# Editing a nanobody against a Treponema DUF7683 domain-containing protein

Target, a DUF7683 domain-containing protein from Treponema: MLERSITIFDNKTELLIKEIVITPNFSLLKKKYKEELNTDPLLYYEYEIKKDDVEFYKKLIDIDFEFDKYSYFLSCSEVK

Starting nanobody, numbered sequentially along the chain: QVQLVESGGGLVQAGGSLRLSCAASRSDVEILLMGWYRQAPGKQRELVADILSDGTTVYADSVKGRFTIARDNAKNTAYLQMNSLKPEDTAVYYCNAYYRSGRKKHLWGQGTQVTVSS

Computed backbone of the complex, before any changes:
């Protein structure tokens, strides 16, 4: 079973500081990451969320992005 | 750190079989996903097969029913059984391991040539 999250890392320490589980519509994820599907059909890898991605992710989660301090990733994990 | 040891390629006639192996040099690292990608001259690298730690598999449409991926989690080793080989399968095959060392990272093998003659 796959679970998706936004993982947040401190830019200075590079440590994970928060993980927010999300339940996105996979069809919408595939559309956003269409060019990645040839090599990552499950979208299992991590994808950095940048300023241009903010409007997409604000539909999924209510968060104030602080890119000067933090790095944000779409992440995927196996859960039992 | 962690290295991938690949084996099993070579030259084979169409219709034949080959088995590729890929082992991580350390068994004490968490390997999340293992798989193979292939690249023919002038083409982009494409997924062939992936396998997750729970045994979930993903195959490219072009190899479904002919290739089987398996892994031995205790040895951090994956195997790709390639049956009913076609000339179109000719490529360099690269093992990939996606593993956790702090952050998640990709590790690529050096590549193994597979050549299928008609």
């Amino acid at each position: 079973m796959l679970e998706r999250s936004i993982t947040i890392f401190d830019n200075k320490t590079e440590l994970l500081i928060k993980e927010i589980v999300i339940t996105p519509n996979f069809s919408l994820l595939k559309k956003k990451y269409k060019e990645e599907l040839n090599t990552d059909p499950l979208l299992y890898y991590e994808y950095e969320i940048k300023k241009d991605d903010v409007e997409f992710y604000k539909k999924l989660i209510d968060i104030d992005f602080e890119f000067d301090k933090y790095s944000y990733f779409l992440s995927c994990s196996e859960v039992k | 750190q962690v290295q991938l040891v690949e084996s099993g390629g070579g030259l084979v006639q169409a219709g034949g079989s080959l088995r590729l192996s890929c082992a991580a040099s350390r068994s004490d690292v968490e390997i999340l996903l293992m798989g193979w990608y292939r690249q023919a001259p002038g083409k982009q690298r494409e997924l062939v097969a992936d396998i997750l730690s729970d045994g979930t598999t993903v195959y490219a449409d072009s190899v479904k029913g002919r290739f089987t991926i398996a892994r031995d989690n205790a040895k951090n080793t994956a195997y790709l059984q390639m049956n009913s080989l076609k000339p179109e399968d000719t490529a360099v095959y690269y093992c990939n391991a996606y593993y956790r060392s702090g952050r998640k990272k990709h590790l690529w093998g050096q590549g193994t040539q597979v050549t299928v003659s008609s």

All structures and outcomes here are computed predictions, and none has been confirmed by experiment.

## Leucine 33 to arginine

Changing the nanobody's leucine 33 to arginine sharply reduces predicted binding. Leu33, in CDR1, rests against the target's Tyr44 and Tyr45, whereas the arginine candidate cannot be placed reliably. A long, charged side chain probably suits this aromatic patch poorly.

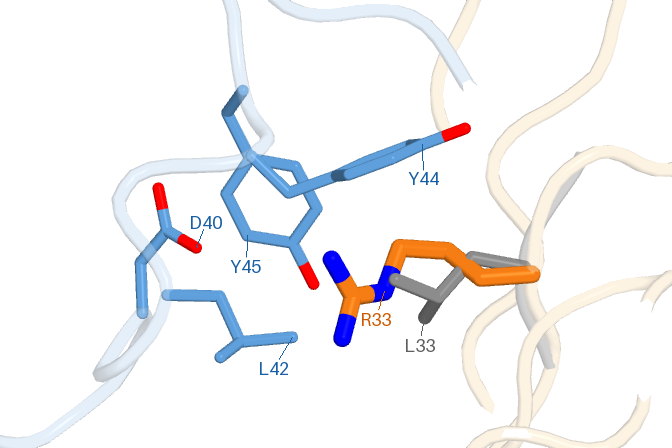
Leucine 33 (gray) to arginine (orange), overlaid on the parent's pose, with target Asp40, Leu42, Tyr44 and Tyr45 in blue. In every panel, a dashed line is a polar contact in that particular model; the description keeps to bonds found in a majority of the models.

## Leucine 52 to isoleucine

With leucine 52 to isoleucine, in CDR2, predicted binding is essentially unchanged, and the parent sequence stays. Both side chains lie against the target's Tyr44 and Glu78, suggesting that different branching is tolerated when size and hydrophobicity are preserved.

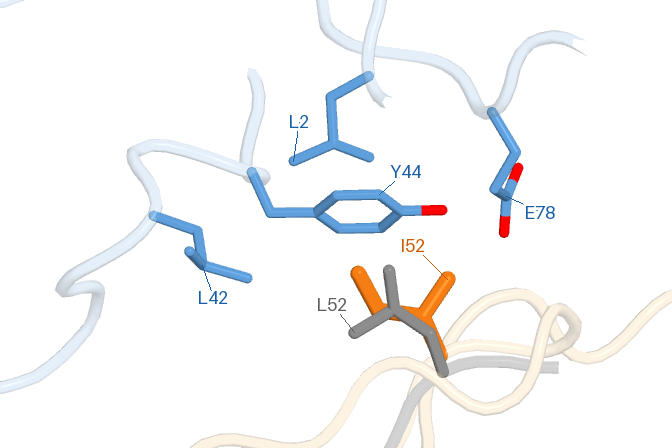
Leucine 52 to isoleucine, with target Leu2, Leu42, Tyr44 and Glu78.

## Lysine 104 to tyrosine

Lysine 104 to tyrosine, in CDR3, scores far below the parent sequence. The lysine lies along the target's Glu46 and hydrogen-bonds to the backbone of its Cys76. Tyrosine yields no dependable complex, perhaps because a rigid ring cannot follow the same path.

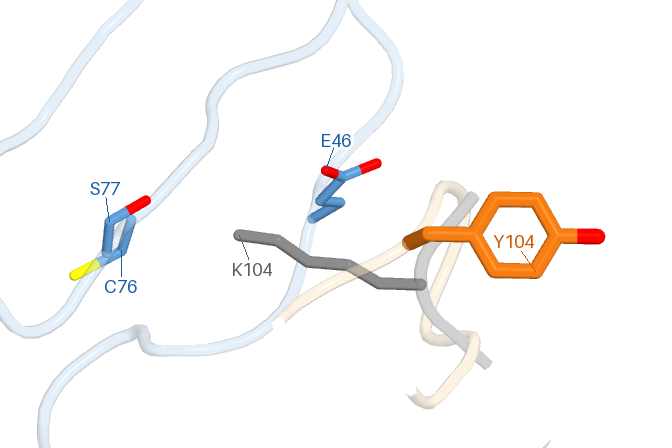
Lysine 104 to tyrosine, with target Glu46, Cys76 and Ser77.

## Tyrosine 98 to valine

Predicted affinity falls steeply with tyrosine 98 to valine. This CDR3 tyrosine meets the target's Tyr44 and Tyr45 and hydrogen-bonds to its Glu46 backbone. Valine has neither the ring nor the hydroxyl, which may be why the model cannot settle on a binding mode.

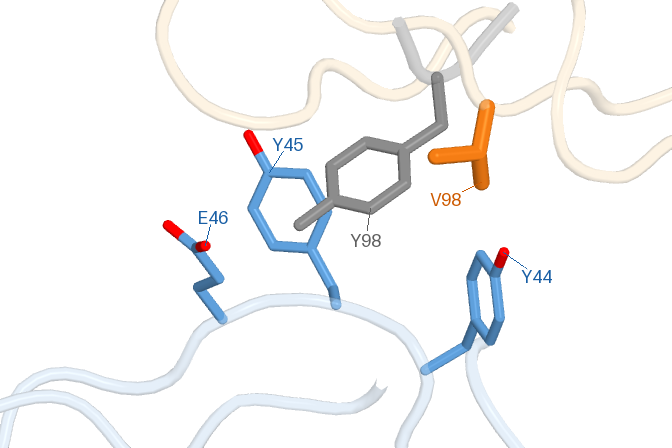
Tyrosine 98 to valine, with target Tyr44, Tyr45 and Glu46.

## Valine 58 to tyrosine

The candidate carrying valine 58 to tyrosine is much less likely to bind, by the model. Val58, in CDR2, sits against Pro41 and Leu42 in a target loop. The new complex is too uncertain to interpret, but tyrosine may be too bulky here.

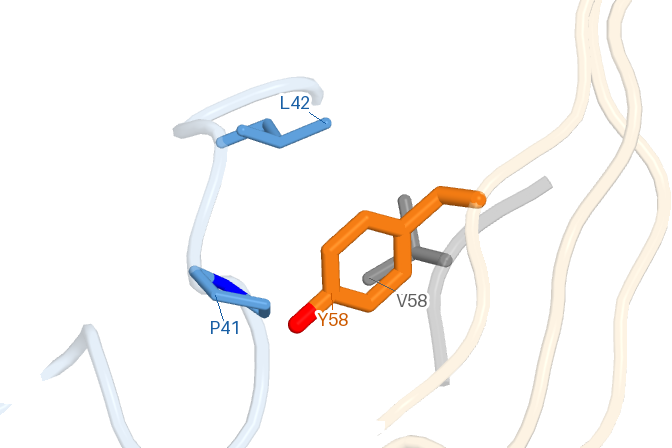
Valine 58 to tyrosine, with target Pro41 and Leu42.

## Leucine 32 to proline

Leucine 32 to proline, in CDR1, greatly reduces predicted binding. The leucine only grazes the target's Tyr44 and Glu78, so lost contacts hardly explain why no convincing complex emerges. Proline restricts the backbone and could distort the loop that holds the nanobody's Leu33.

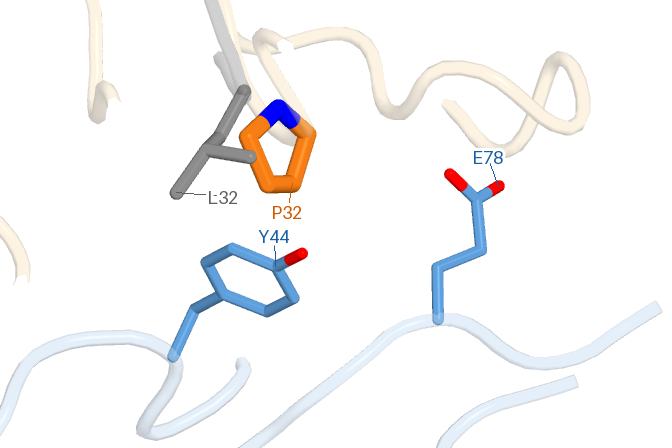
Leucine 32 to proline, with target Tyr44 and Glu78.

## Leucine 33 to phenylalanine

With leucine 33 to phenylalanine, the nanobody is predicted to bind far more weakly. Leucine's fit against target Tyr44 and Tyr45 gives way to an uncertain arrangement. Since a hydrophobic ring and arginine both do badly, size and shape probably matter here.

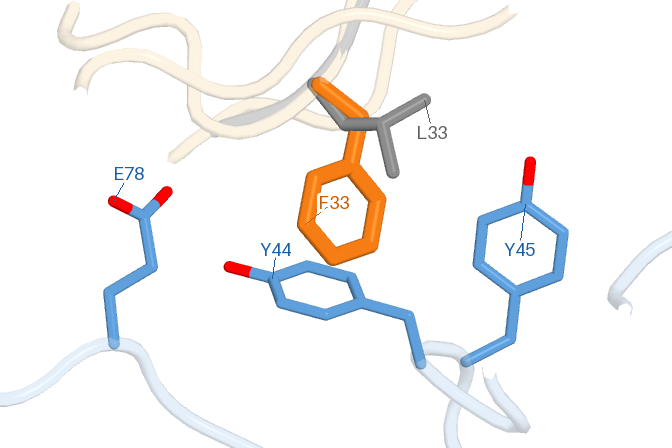
Leucine 33 to phenylalanine, overlaid on the parent's pose, with target Tyr44, Tyr45 and Glu78.

## Valine 58 to alanine

Valine 58 to alanine scores below the parent sequence. The model is unsure where this candidate sits, and alanine would presumably cover less of the target's Pro41 and Leu42. Together with the tyrosine result, this suggests a site suited to a medium-sized hydrophobic group.

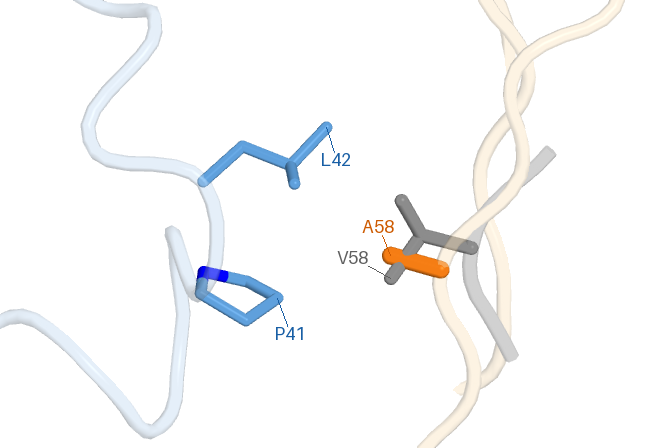
Valine 58 to alanine, with target Pro41 and Leu42.

## Leucine 52 to alanine

Predicted affinity drops sharply for leucine 52 to alanine. The edit removes most of the side chain that meets target Tyr44 and Glu78, and no trustworthy placement remains. Unlike isoleucine, alanine probably leaves a gap.

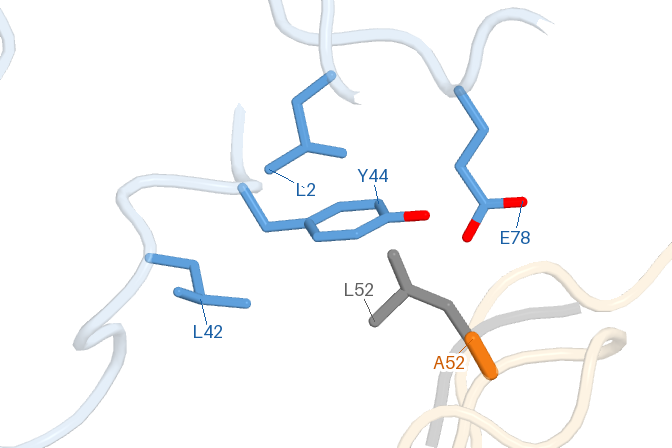
Leucine 52 to alanine, with target Leu2, Leu42, Tyr44 and Glu78.

## Leucine 52 to phenylalanine

Leucine 52 to phenylalanine makes binding less likely, by the model. The ring's contacts cannot be read reliably. It costs less than alanine does, but the space beside target Tyr44 and Glu78 appears best filled by a leucine-sized aliphatic group.

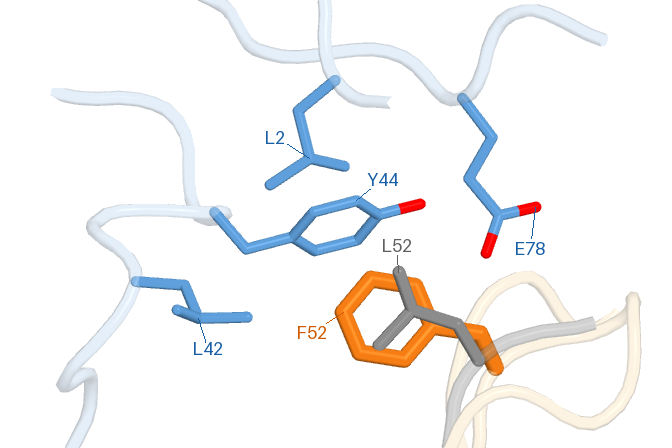
Leucine 52 to phenylalanine, with target Leu2, Leu42, Tyr44 and Glu78.

## Arginine 103 to tryptophan

The CDR3 edit arginine 103 to tryptophan scores far below the parent sequence. Arginine leans on the target's Phe9 and Phe73, while tryptophan leaves the docking in doubt. Aromatic rings can attract cations, so lost charge, added bulk or both may be responsible.

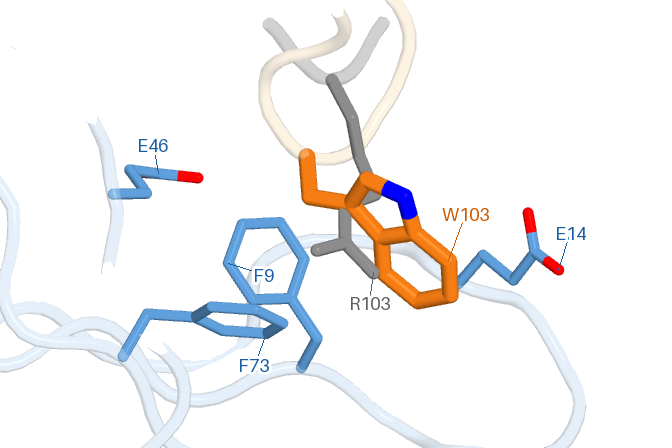
Arginine 103 to tryptophan, with target Phe9, Glu14, Glu46 and Phe73.

## Serine 53 to glycine

Serine 53 to glycine, in CDR2, leaves predicted binding about level and is not kept. Serine hydrogen-bonds to the target's Glu78, and glycine bonds to the same residue through its backbone. The serine hydroxyl therefore seems dispensable.

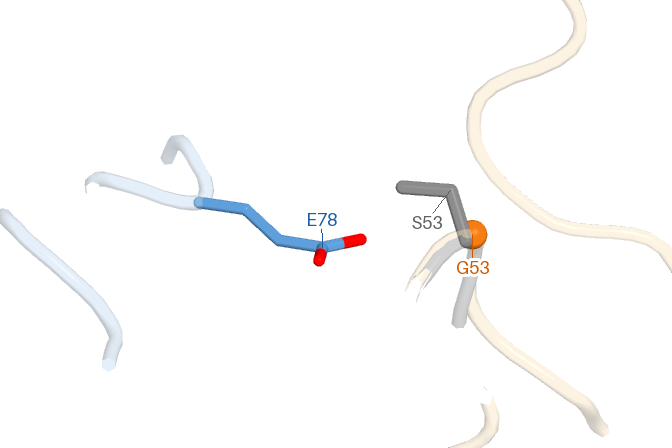
Serine 53 to glycine, with target Glu78.

## Tyrosine 98 to aspartate

Predicted binding is greatly reduced by tyrosine 98 to aspartate. No credible interface replaces the tyrosine's contacts with target Tyr44, Tyr45 and Glu46. Like valine, aspartate probably lacks the reach, and its charge may also be unwelcome near Glu46.

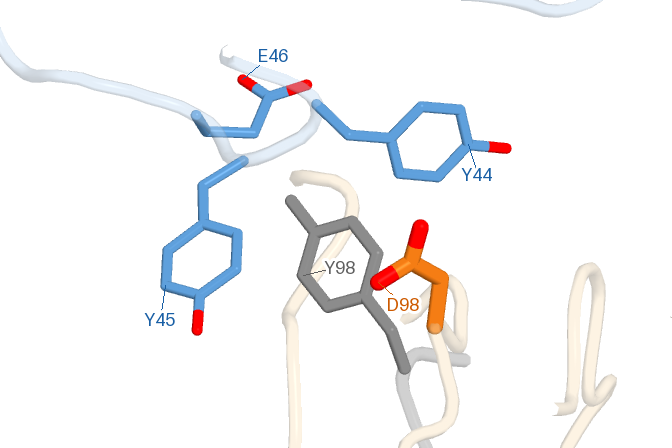
Tyrosine 98 to aspartate, with target Tyr44, Tyr45 and Glu46.

## Histidine 106 to isoleucine

Histidine 106 to isoleucine, in CDR3, gives a candidate predicted to bind more weakly. Histidine rests on the target's Tyr45, whereas isoleucine's position is unresolved. A flat ring may match that tyrosine better than a branched chain does.

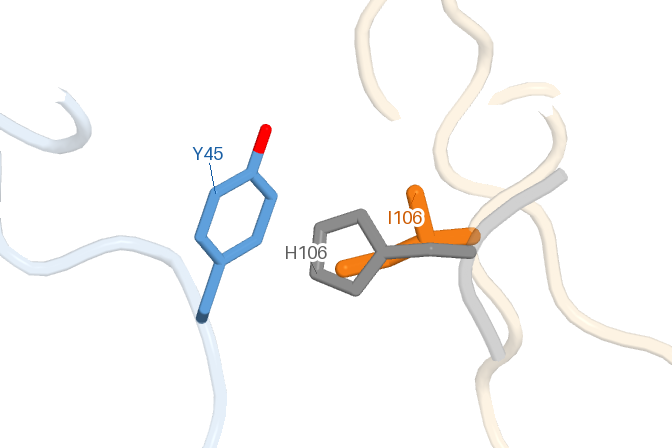
Histidine 106 to isoleucine, with target Tyr45.

## Serine 53 to glutamate

Predicted affinity rises with serine 53 to glutamate, and this candidate becomes the parent sequence. In place of serine's hydrogen bond to target Glu78, glutamate makes one through its backbone, as glycine does. It also brings two negative charges close together, which is normally unfavorable, so these contacts do not explain the gain.

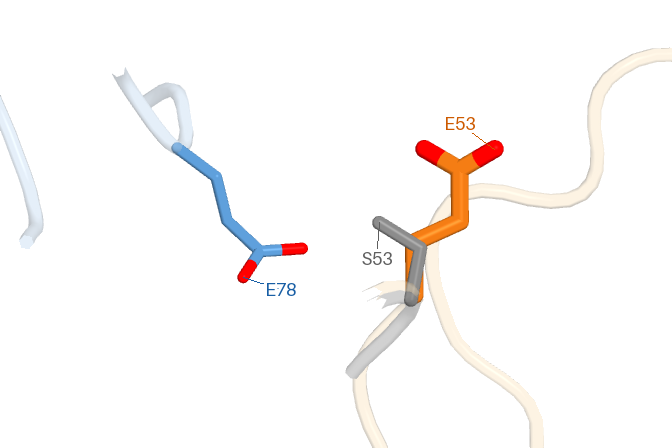
Serine 53 to glutamate, with target Glu78.

## Tyrosine 98 to leucine

Tyrosine 98 to leucine scores far below the new parent sequence. Leucine still touches target Tyr44 but loses the Tyr45 contact and the bond to the Glu46 backbone. A new hydrogen bond from the nanobody's Asn96 to target Tyr45 does not compensate. As with valine and aspartate, the likely problem is the missing ring and hydroxyl.

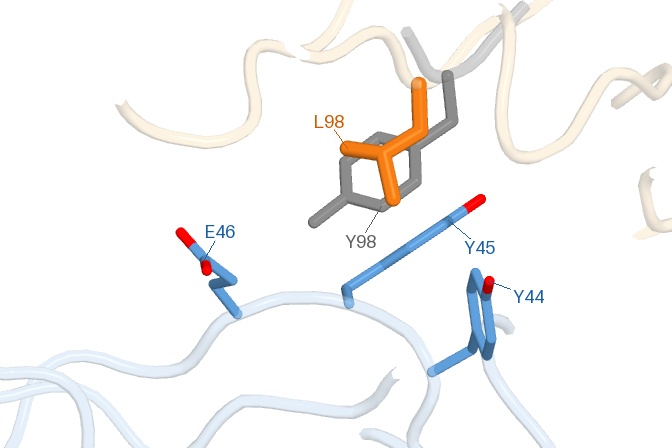
Tyrosine 98 to leucine, with target Tyr44, Tyr45 and Glu46.

## Lysine 104 to histidine

By the model, lysine 104 to histidine makes binding much less likely. In the current parent sequence, lysine contacts target Glu46 and hydrogen-bonds to both Ser77 and the Cys76 backbone. Histidine, like tyrosine, gives no well-defined complex, suggesting a need for lysine's flexible reach or positive charge.

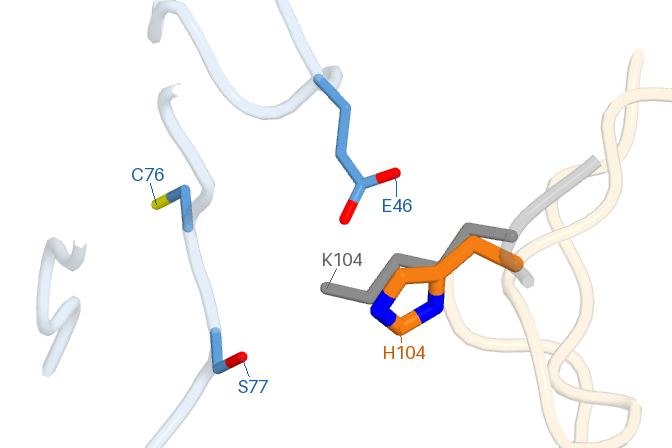
Lysine 104 to histidine, overlaid on the parent's pose, with target Glu46, Cys76 and Ser77.

## Histidine 106 to glutamine

Histidine 106 to glutamine reduces predicted binding. Where histidine lies against target Tyr45, glutamine only brushes that residue and Thr39. Both a polar and a hydrophobic replacement fall short, which points to the ring as the useful feature.

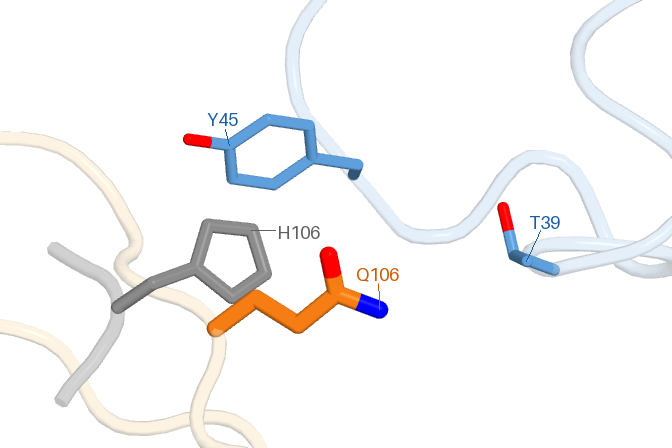
Histidine 106 to glutamine, with target Thr39 and Tyr45.

## Aspartate 54 to lysine

With aspartate 54 to lysine, in CDR2, the nanobody is predicted to bind more tightly, and the edit is kept. Aspartate presses a negative charge against the target's Glu78. Lysine instead contacts both Glu78 and Val79 and makes a backbone hydrogen bond to Glu78.

Elsewhere in the nanobody, Thr56 gains backbone and side-chain hydrogen bonds to target Glu78, Glu53 no longer sits close to that charge, and Lys104 loses its bond to target Ser77. Reduced repulsion and a better-seated CDR2 plausibly account for the improvement.

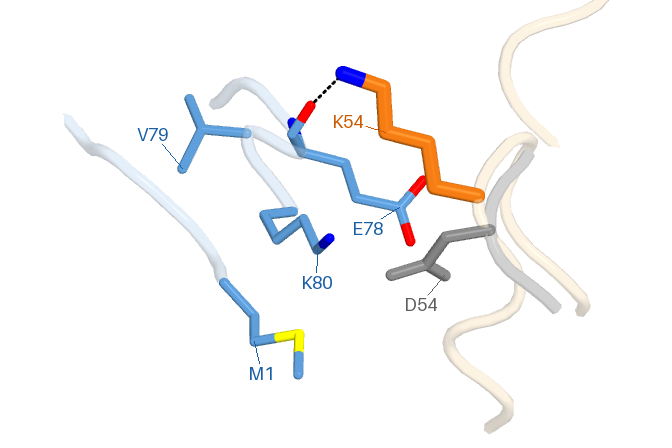
Aspartate 54 to lysine, with target Met1, Glu78, Val79 and Lys80.

## Serine 53 to glutamate with aspartate 54 to lysine

The best design carries these two edits and scores far above the starting nanobody, although its predicted interface is only moderately confident.

Final sequence: QVQLVESGGGLVQAGGSLRLSCAASRSDVEILLMGWYRQAPGKQRELVADILEKGTTVYADSVKGRFTIARDNAKNTAYLQMNSLKPEDTAVYYCNAYYRSGRKKHLWGQGTQVTVSS

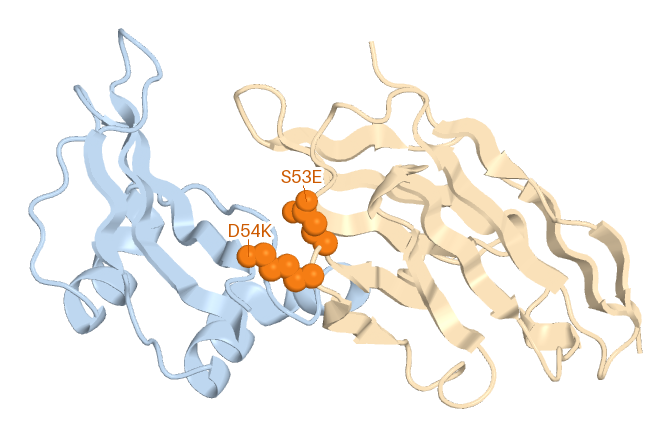
The whole final complex, with the target pale blue, the nanobody pale orange and its edited Glu53 and Lys54 side chains as orange spheres.

The predictions favor a binder that fits closely around the target's Tyr44 and Tyr45, using leucine at 33, leucine or isoleucine at 52, tyrosine at 98 and histidine at 106. They also favor compact Val58 against target Pro41 and Leu42, and long, positive Lys104 beside target Glu46 and Cys76. The nanobody's Tyr37, Leu47 and Asn96 contact the target too, but no candidate tests them.

The gains come from CDR2 near target Glu78, where the model prefers lysine to aspartate at 54 and, for unclear reasons, glutamate to serine at 53. By these predictions, avoid bulkier residues at 33, 52 and 58, alanine at 52 or 58, loss of the rings at 98 and 106, and rings at 104. Also avoid proline at 32 and tryptophan at 103, even though neither position is a main contact in the final complex.